Researcher: The target is a polyhydroxyalkanoic acid system protein from Betaproteobacteria: MFRNLRRTRCKPGGTVSHISIKRPHHTTQTEARKVADKVAAKLGKDYDLRSEWEGEVLSFTRSGVNGTLTVTAKELQIDIKLGLLMAAFKGPIQGAIENNLEQLIKPAVATKKPAAKARK

The starting minibinder is: PSEEEEIREFAEELKKLSLEEKKEVRKFARIMINNMRGQMKKSGVPDERKMRQLEFLMRLHEIVEEEIEKSEAQ

Computed backbone of the complex, before any changes:
Amino acid sequence: MFRNLRRTRCKPGGTVSHISIKRPHHTTQTEARKVADKVAAKLGKDYDLRSEWEGEVLSFTRSGVNGTLTVTAKELQIDIKLGLLMAAFKGPIQGAIENNLEQLIKPAVATKKPAAKARK
Amino acid sequence: PSEEEEIREFAEELKKLSLEEKKEVRKFARIMINNMRGQMKKSGVPDERKMRQLEFLMRLHEIVEEEIEKSEAQ
Repeated sequence: MFRNLRRTRCKPGGTVSHISIKRPHHTTQTEARKVADKVAAKLGKDYDLRSEWEGEVLSFTRSGVNGTLTVTAKELQIDIKLGLLMAAFKGPIQGAIENNLEQLIKPAVATKKPAAKARK
Repeated sequence: PSEEEEIREFAEELKKLSLEEKKEVRKFARIMINNMRGQMKKSGVPDERKMRQLEFLMRLHEIVEEEIEKSEAQ
């Protein structure tokens, strides 16, 4: 009997690192989705990731990396799970994502539409 | 857990991969290195943390390269 691992070891193996990044987008959810598309395109090009939307969740994957970007009314939330081998890259991966978000996410555009104050 | 222990575990896990999988890890390491270098140039301000991360990435890449060479020499 070679497999002897199932006593009370309820903790699953496989996922050893998790990156979680939240950032306010300071805009509408529709505009934030456009930013998410740009982020996904840049990350996909720069890091060889595939991406796909399912509702308000953008999935991106490659071997050993599984992530999601969720667009809410106020925030972009990125969660990434790394396998054992890719866990060694966790720090550099997190830094790279944060840099791309900073470059691609602009502060909320306060349009001149509060010009409803109507410049008197 | 030390950086040297993480590197040793990385090397051990690499040995379990096929040659093609090792090449994929090498490709990813190269991507990370190139992007880190680009970020550091754009920043213009030296960042010890980023420099250490780059050095670490270069060590990981070196380890993968050695493992690929060993697999190809067999």

Where does it sit?

Modeller: Its three helices cover a largely hydrophobic, helical patch of the target, from Leu84 to Ile93. The target's Asp46, Tyr47, Asp48, Arg62 and Asn99 form a more polar rim. The structures are computed, and every effect comes from a prediction model's assessment of the interface, with nothing measured. Substitutions are always in the binder, and the residues they contact are the target's.

Researcher: The first round pairs Phe10Val with Ala29Met. Phe10, in helix 1, lies against Leu85, Ala88 and Phe89, while Ala29, in helix 2, touches Phe89. What happens?

Modeller: Predicted affinity decreases sharply, and the binder has no reliable placement. Valine may leave a cavity, or methionine may crowd Phe89. The starting design remains the baseline.

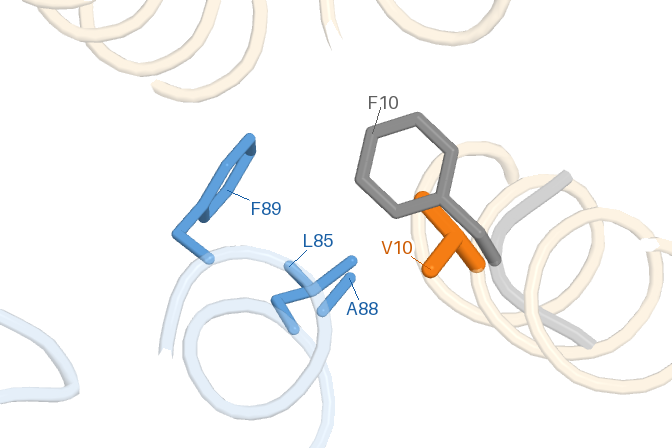
Phe10Val near Leu85, Ala88 and Phe89, with the old side chain gray, the new one orange and target residues blue. These views use one predicted model apiece and draw its polar contacts as dashes; the text counts only contacts that most of the models share.

Researcher: What about Phe10Ala with Leu60Ile? Leu60, in helix 3, shares Ala88 and Phe89 with Phe10.

Modeller: Predicted affinity decreases. Ala10 reaches only Ala88, and Ile60 only Phe89. Losing a ring and moving a branch point probably loosen the packing around these target residues.

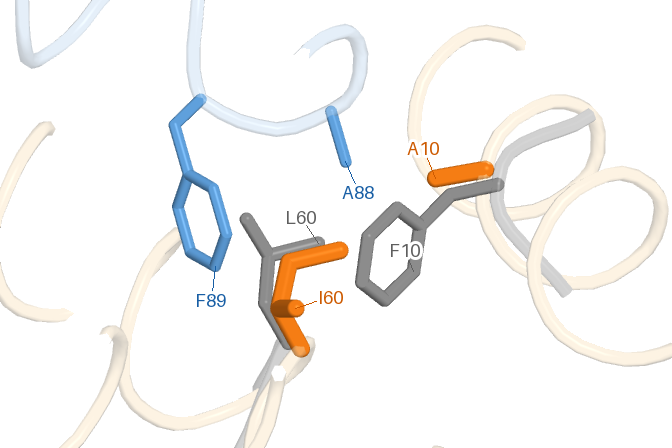
Phe10Ala and Leu60Ile near Ala88 and Phe89, with the old binder overlaid on the new pose.

Researcher: Next come Phe28Tyr and Leu60Phe. Phe28, in helix 2, contacts Arg62, Met86, Phe89 and Ile93, and Leu60 meets Ala88 and Phe89.

Modeller: There is a large decrease in predicted affinity, with no dependable pose. Both side chains grow, so a buried hydroxyl or an oversized ring could be responsible.

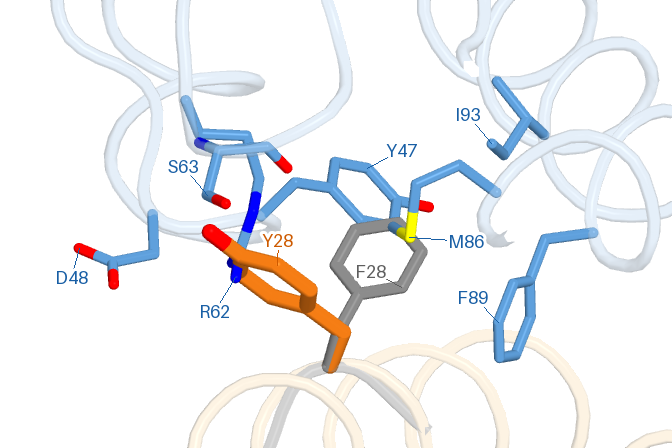
Phe28Tyr near Tyr47, Arg62, Met86, Phe89 and Ile93, with the variant overlaid on the earlier pose.

Researcher: And Glu9Ala with Gln39Glu? Glu9 has no lasting contact, while Gln39, in helix 2, hydrogen-bonds to Asn99.

Modeller: Predicted affinity is essentially unchanged, so the baseline stands. Ala9 makes no steady contact either. Glu39 still touches Asn99 but bonds to Gln103, suggesting that one polar partner can replace another here.

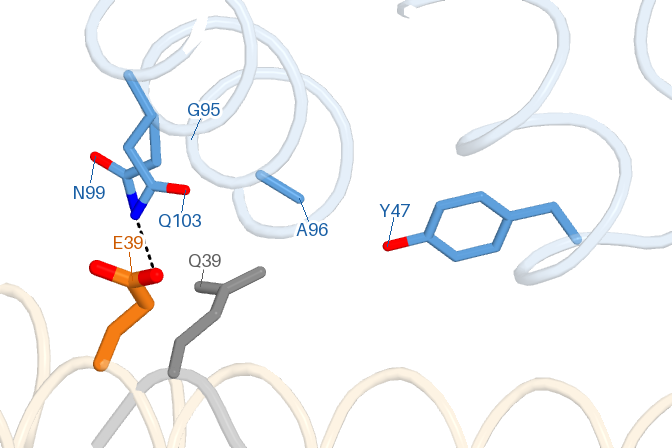
Gln39Glu near Ala96, Asn99 and Gln103.

Researcher: How do Phe10Leu and Ile31Leu fare? Phe10 spans Leu85, Ala88 and Phe89, and Ile31, in helix 2, rests on Tyr47.

Modeller: They decrease predicted affinity. Leu31 keeps Tyr47 and adds Asp46, but Leu10 loses steady contact altogether. That suggests position 10 needs the ring's reach as well as its hydrophobicity.

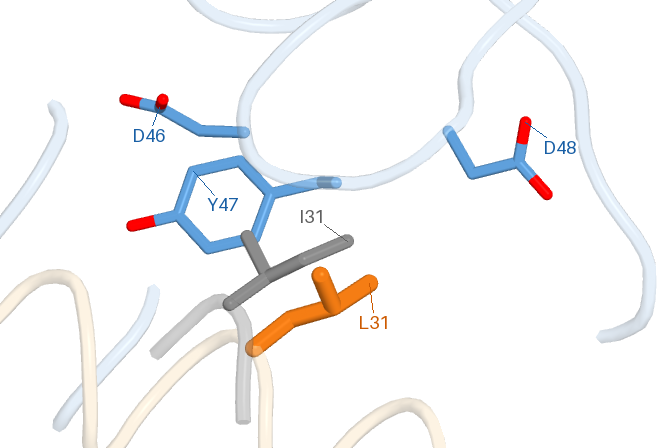
Ile31Leu near Asp46, Tyr47 and Asp48.

Researcher: Now Phe28Arg and Met32Phe. Phe28 sits between Arg62 and the hydrophobic patch, and Met32, one turn along, touches Tyr47, Pro92 and Ile93.

Modeller: Predicted affinity decreases. Arg28 forms a salt bridge with Asp48, but lies near the likewise positive Arg62 and loses Phe89 and Ile93. Phe32 trades Pro92 for Phe89. The new ion pair apparently cannot offset the repulsion and altered packing.

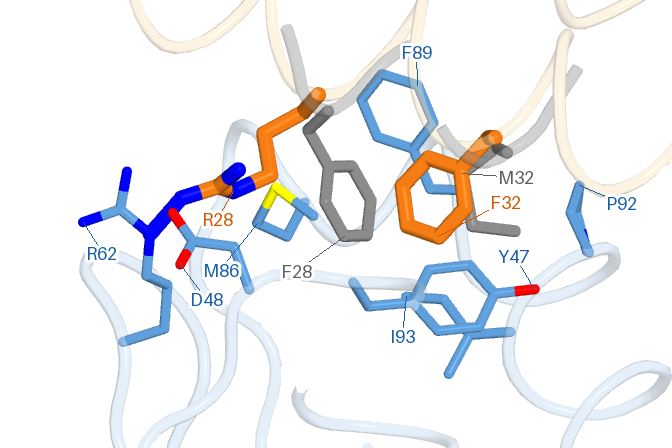
Phe28Arg and Met32Phe near Tyr47, Asp48, Arg62, Phe89 and Ile93.

Researcher: What of Lys27Glu with Phe28Leu? Lys27 only grazes Asp48, beside Phe28 and its broad set of contacts.

Modeller: The pair decreases predicted affinity. Leu28 retains just Met86, Glu27 holds nothing, and the binder's Asn35 loses its bond to the Asp46 backbone. Leucine probably underfills the space, though a negative charge near Asp48 could contribute.

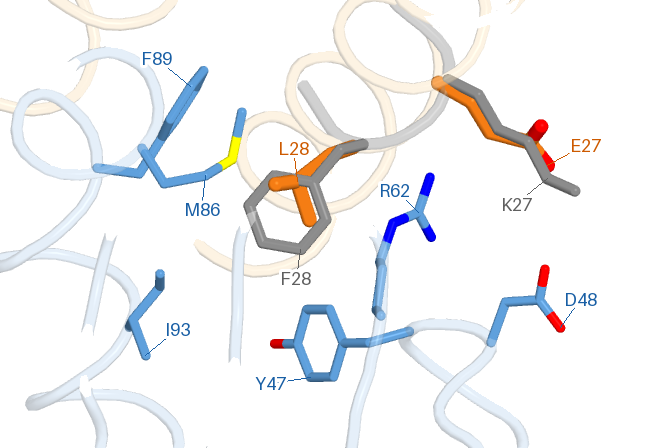
Phe28Leu and Lys27Glu near Asp48, Arg62, Met86 and Phe89.

Researcher: Then Ala29Tyr and Phe56Val. Ala29 sits against Phe89, and Phe56, in helix 3, brushes Ala88.

Modeller: Predicted affinity decreases. Tyr29 keeps Phe89 and bonds to the Leu85 backbone, while Val56 has no steady partner. The binder shifts, and its Phe10 and Val25 both lose Phe89. The tyrosine may be wedging the surfaces apart.

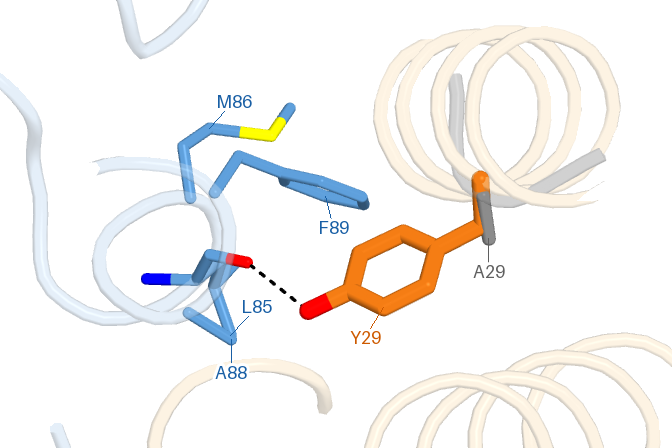
Ala29Tyr near Leu85, Met86 and Phe89, with the old binder overlaid on the new pose.

Researcher: What do Glu24Asp and Phe56Ile do? Glu24, in helix 2, forms a salt bridge with Arg62, and Phe56 has only that light touch on Ala88.

Modeller: Predicted affinity increases, and both enter the baseline. Asp24 keeps the bridge, and Ile56 still just skims Ala88. Elsewhere in the binder, Phe28 gains Tyr47, Gln53 gains Gly91, and Asn35 switches its bond from Asp46 to Tyr47. The fit may settle more closely, but the contacts do not single out either substitution.

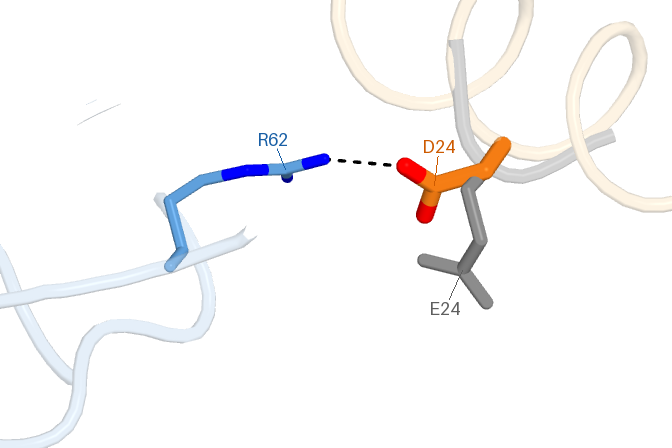
Glu24Asp beside Arg62.

Researcher: From there, Gln53Ser and Ile56Tyr? Gln53, in helix 3, bonds to the Gly91 backbone and lies on Pro92, while Ile56 skims Ala88.

Modeller: Predicted affinity holds about level, and neither is kept. Ser53 hardly reaches Pro92, but Tyr56 packs against it and bonds to the Ala88 backbone. The loss and gain may cancel.

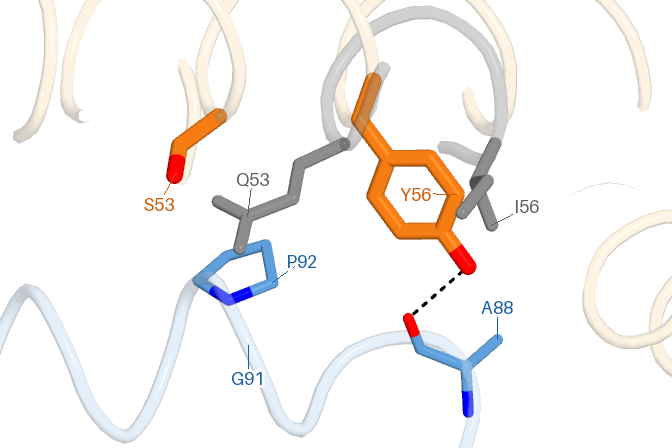
Gln53Ser and Ile56Tyr near Ala88, Gly91 and Pro92.

Researcher: How about Leu14Asn with Lys42Arg? Leu14, in helix 1, touches Leu85, and Lys42, in helix 2, faintly contacts Gln103.

Modeller: There is no clear change in predicted affinity, or any change of baseline. Asn14 only brushes Leu85, and Arg42 has no regular partner. Other binder residues also cover Leu85, which may make this leucine dispensable.

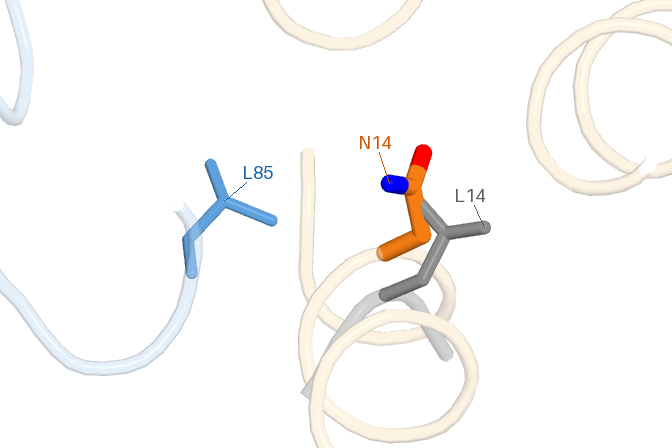
Leu14Asn beside Leu85.

Researcher: And Val25Gly with Lys42Glu? Val25, in helix 2, meets Leu85 and Phe89, and Lys42 has its faint contact with Gln103.

Modeller: Here predicted affinity decreases. Neither new residue holds the target, and the binder's Glu13 loses Leu85. Glycine is the likelier cause, since it removes hydrophobic packing and tends to destabilize helices.

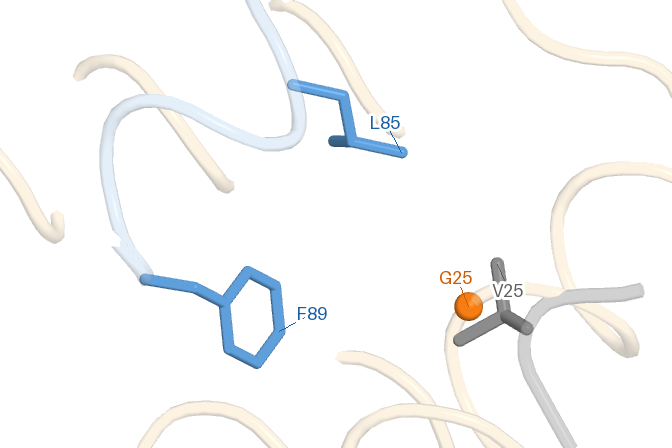
Val25Gly near Leu85 and Phe89.

Researcher: Next are Asn35Trp and Leu57Tyr. Asn35, in helix 2, bonds to Tyr47, and Leu57, in helix 3, lies on Phe89 and Pro92.

Modeller: Predicted affinity decreases. Trp35 lies over Pro92, Gly95 and Ala96 instead of bonding to Tyr47, and Tyr57 adds a bond to the Ala88 backbone. However, the binder's Val25 loses Leu85, Gln39 loses Asn99, and Gln53 loses its bond to Gly91. The added bulk seems to disturb established contacts.

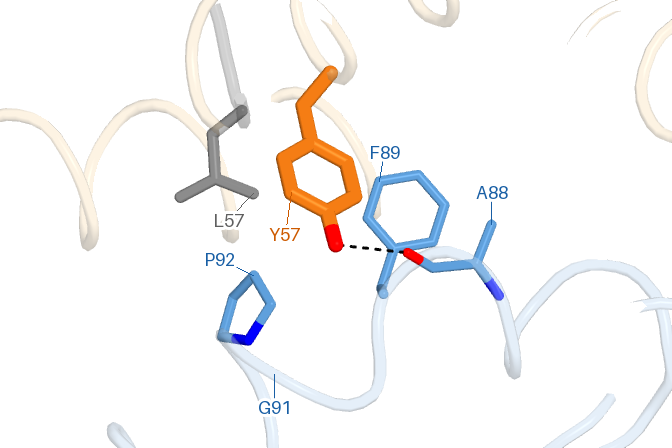
Leu57Tyr near Ala88, Phe89, Gly91 and Pro92.

Researcher: What about Glu6Leu and Gln53His? Glu6, in helix 1, skims Ala87 and Ala88, while Gln53 holds Gly91 and Pro92.

Modeller: Together they increase predicted affinity and are carried into the baseline. Leu6 packs against both alanines, whose methyl groups should suit it better than a carboxylate. His53 preserves the backbone bond and packing of glutamine. Either substitution could contribute.

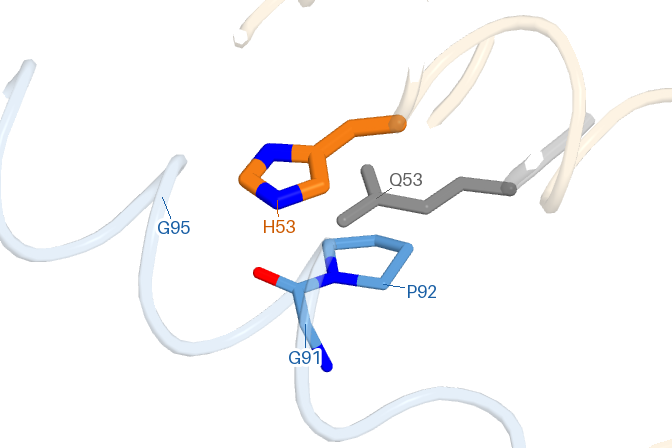
Gln53His near Gly91, Pro92 and Gly95.

Researcher: Now Phe28Ile with Ala29Thr. Phe28 contacts Tyr47, Arg62, Met86, Phe89 and Ile93, and Ala29 touches Phe89.

Modeller: The result is a decrease in predicted affinity. Ile28 keeps only Tyr47. Thr29 stays on Phe89, but the binder's Leu14, Leu17 and Val25 all lose Leu85. Isoleucine probably cannot span what the ring does, and threonine may add crowding.

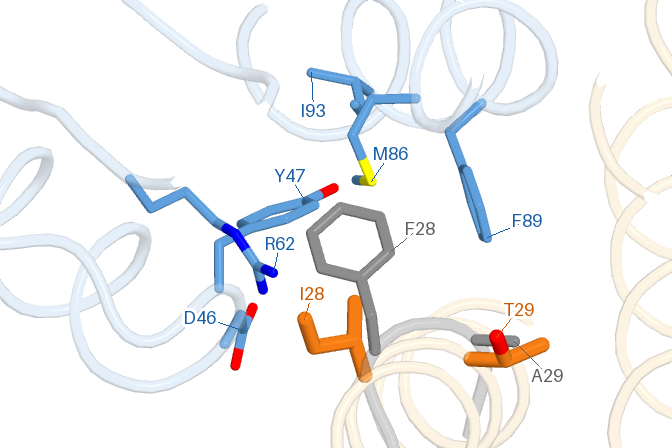
Phe28Ile and Ala29Thr near Tyr47, Arg62, Met86, Phe89 and Ile93.

Researcher: And Asp24Glu with Leu60Trp? Asp24 pairs with Arg62, and Leu60 rests on Ala88 and Phe89.

Modeller: Predicted affinity decreases steeply, and no trustworthy pose emerges. Glutamate at position 24 forms the bridge in the starting design, so suspicion falls on tryptophan, which is probably too large here.

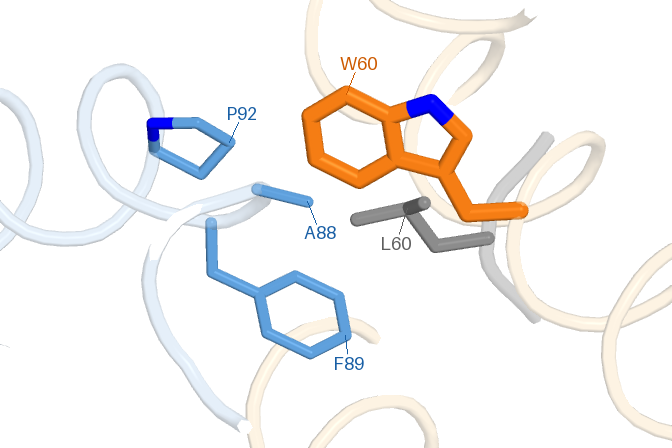
Leu60Trp near Ala88, Phe89 and Pro92.

Researcher: What follows from Ile31Arg and Asp47Ser? Ile31 touches Asp46 and Tyr47. The binder's own Asp47 is in a loop, with no steady target contact.

Modeller: Predicted affinity increases, and the baseline takes both. Arg31 stays against Tyr47 and bonds to the backbone of Lys45 and Asp46, while Ser47 remains uninvolved. Arginine offers a long stem for packing and a tip that donates hydrogen bonds. That plausibly outweighs a lost salt bridge between the binder's Arg49 and the target's Glu98, though serine may also matter.

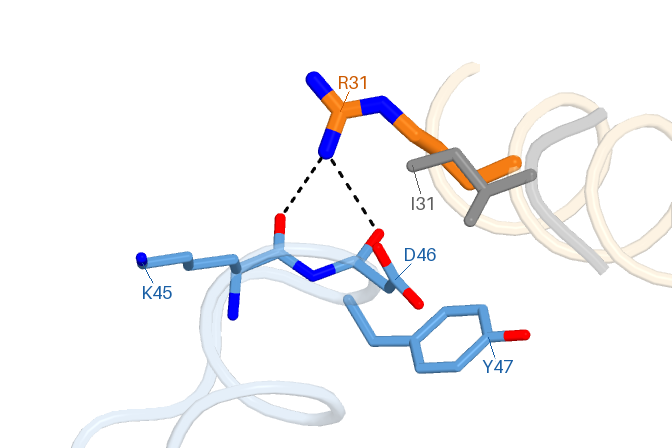
Ile31Arg near Lys45, Asp46 and Tyr47.

Researcher: Then Lys27His and Ile56His? Lys27 now has no steady partner, and Ile56 lightly touches Ala88 and Pro92.

Modeller: Predicted affinity stays much the same, so neither is adopted. His27 grazes Asp48, and His56 bonds to the Ala88 backbone and packs on Pro92. The binder's Leu6 loses Ala88, perhaps offsetting those gains.

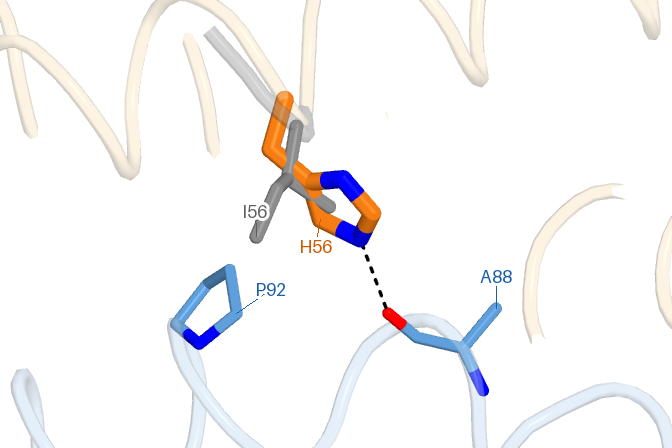
Ile56His near Ala88 and Pro92.

Researcher: How about Leu6Tyr with Asp24His? Leu6 covers Ala87 and Ala88, and Asp24 bridges to Arg62 while lying near Asp48.

Modeller: A large decrease in predicted affinity follows. Tyr6 keeps both alanines and bonds to the backbone of Leu84 and Ala88, but His24 has no steady contact. The missing salt bridge is the likelier explanation, although the substitutions are not separated.

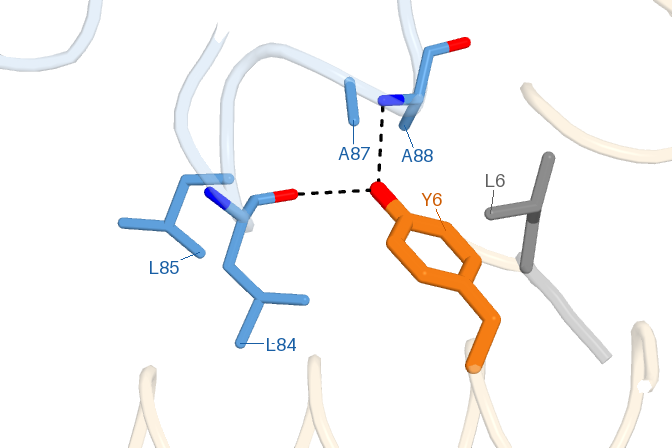
Leu6Tyr near Leu84, Leu85, Ala87 and Ala88.

Researcher: Which design comes out best overall?

Modeller: The baseline carrying Glu6Leu, Glu24Asp, Ile31Arg, Asp47Ser, Gln53His and Phe56Ile. Its interface is confidently modelled, and its predicted affinity is far above the start's. Its sequence is: PSEEELIREFAEELKKLSLEEKKDVRKFARRMINNMRGQMKKSGVPSERKMRHLEILMRLHEIVEEEIEKSEAQ

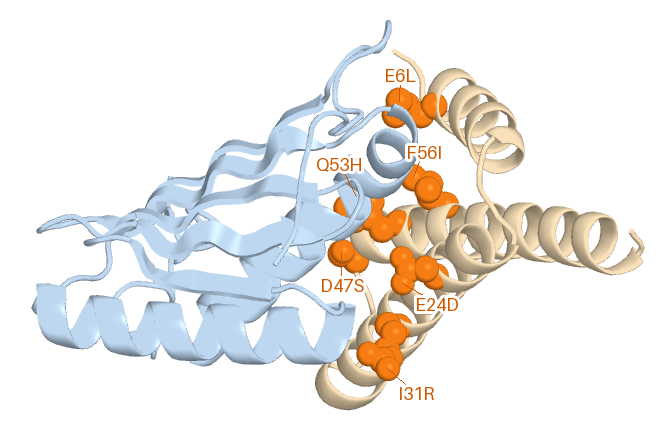
The final complex, with the target pale blue, the binder pale orange and side chains that differ from the start as orange spheres.

Researcher: So what does this target want from a binder?

Modeller: The predictions favor close hydrophobic packing around the target's Leu85, Ala88, Phe89 and Pro92, though paired substitutions make each position's role an inference. In the binder, that means phenylalanine at 10 and 28, a small alanine at 29, and the aliphatic Val25, Met32, Leu57 and Leu60, with Leu6 covering the target's two alanines.

At the rim, they favor an acidic residue at binder position 24 facing Arg62, arginine at 31 reaching the backbone of Lys45 and Asp46, and hydrogen-bonding side chains at 35 and 53. Binder positions 14, 39 and 56 appear more forgiving.

They disfavor replacing either central phenylalanine, enlarging 29 or 60, putting glycine at 25, and giving up the salt bridge to Arg62. Extra hydrogen bonds appear to help little when they cost existing packing.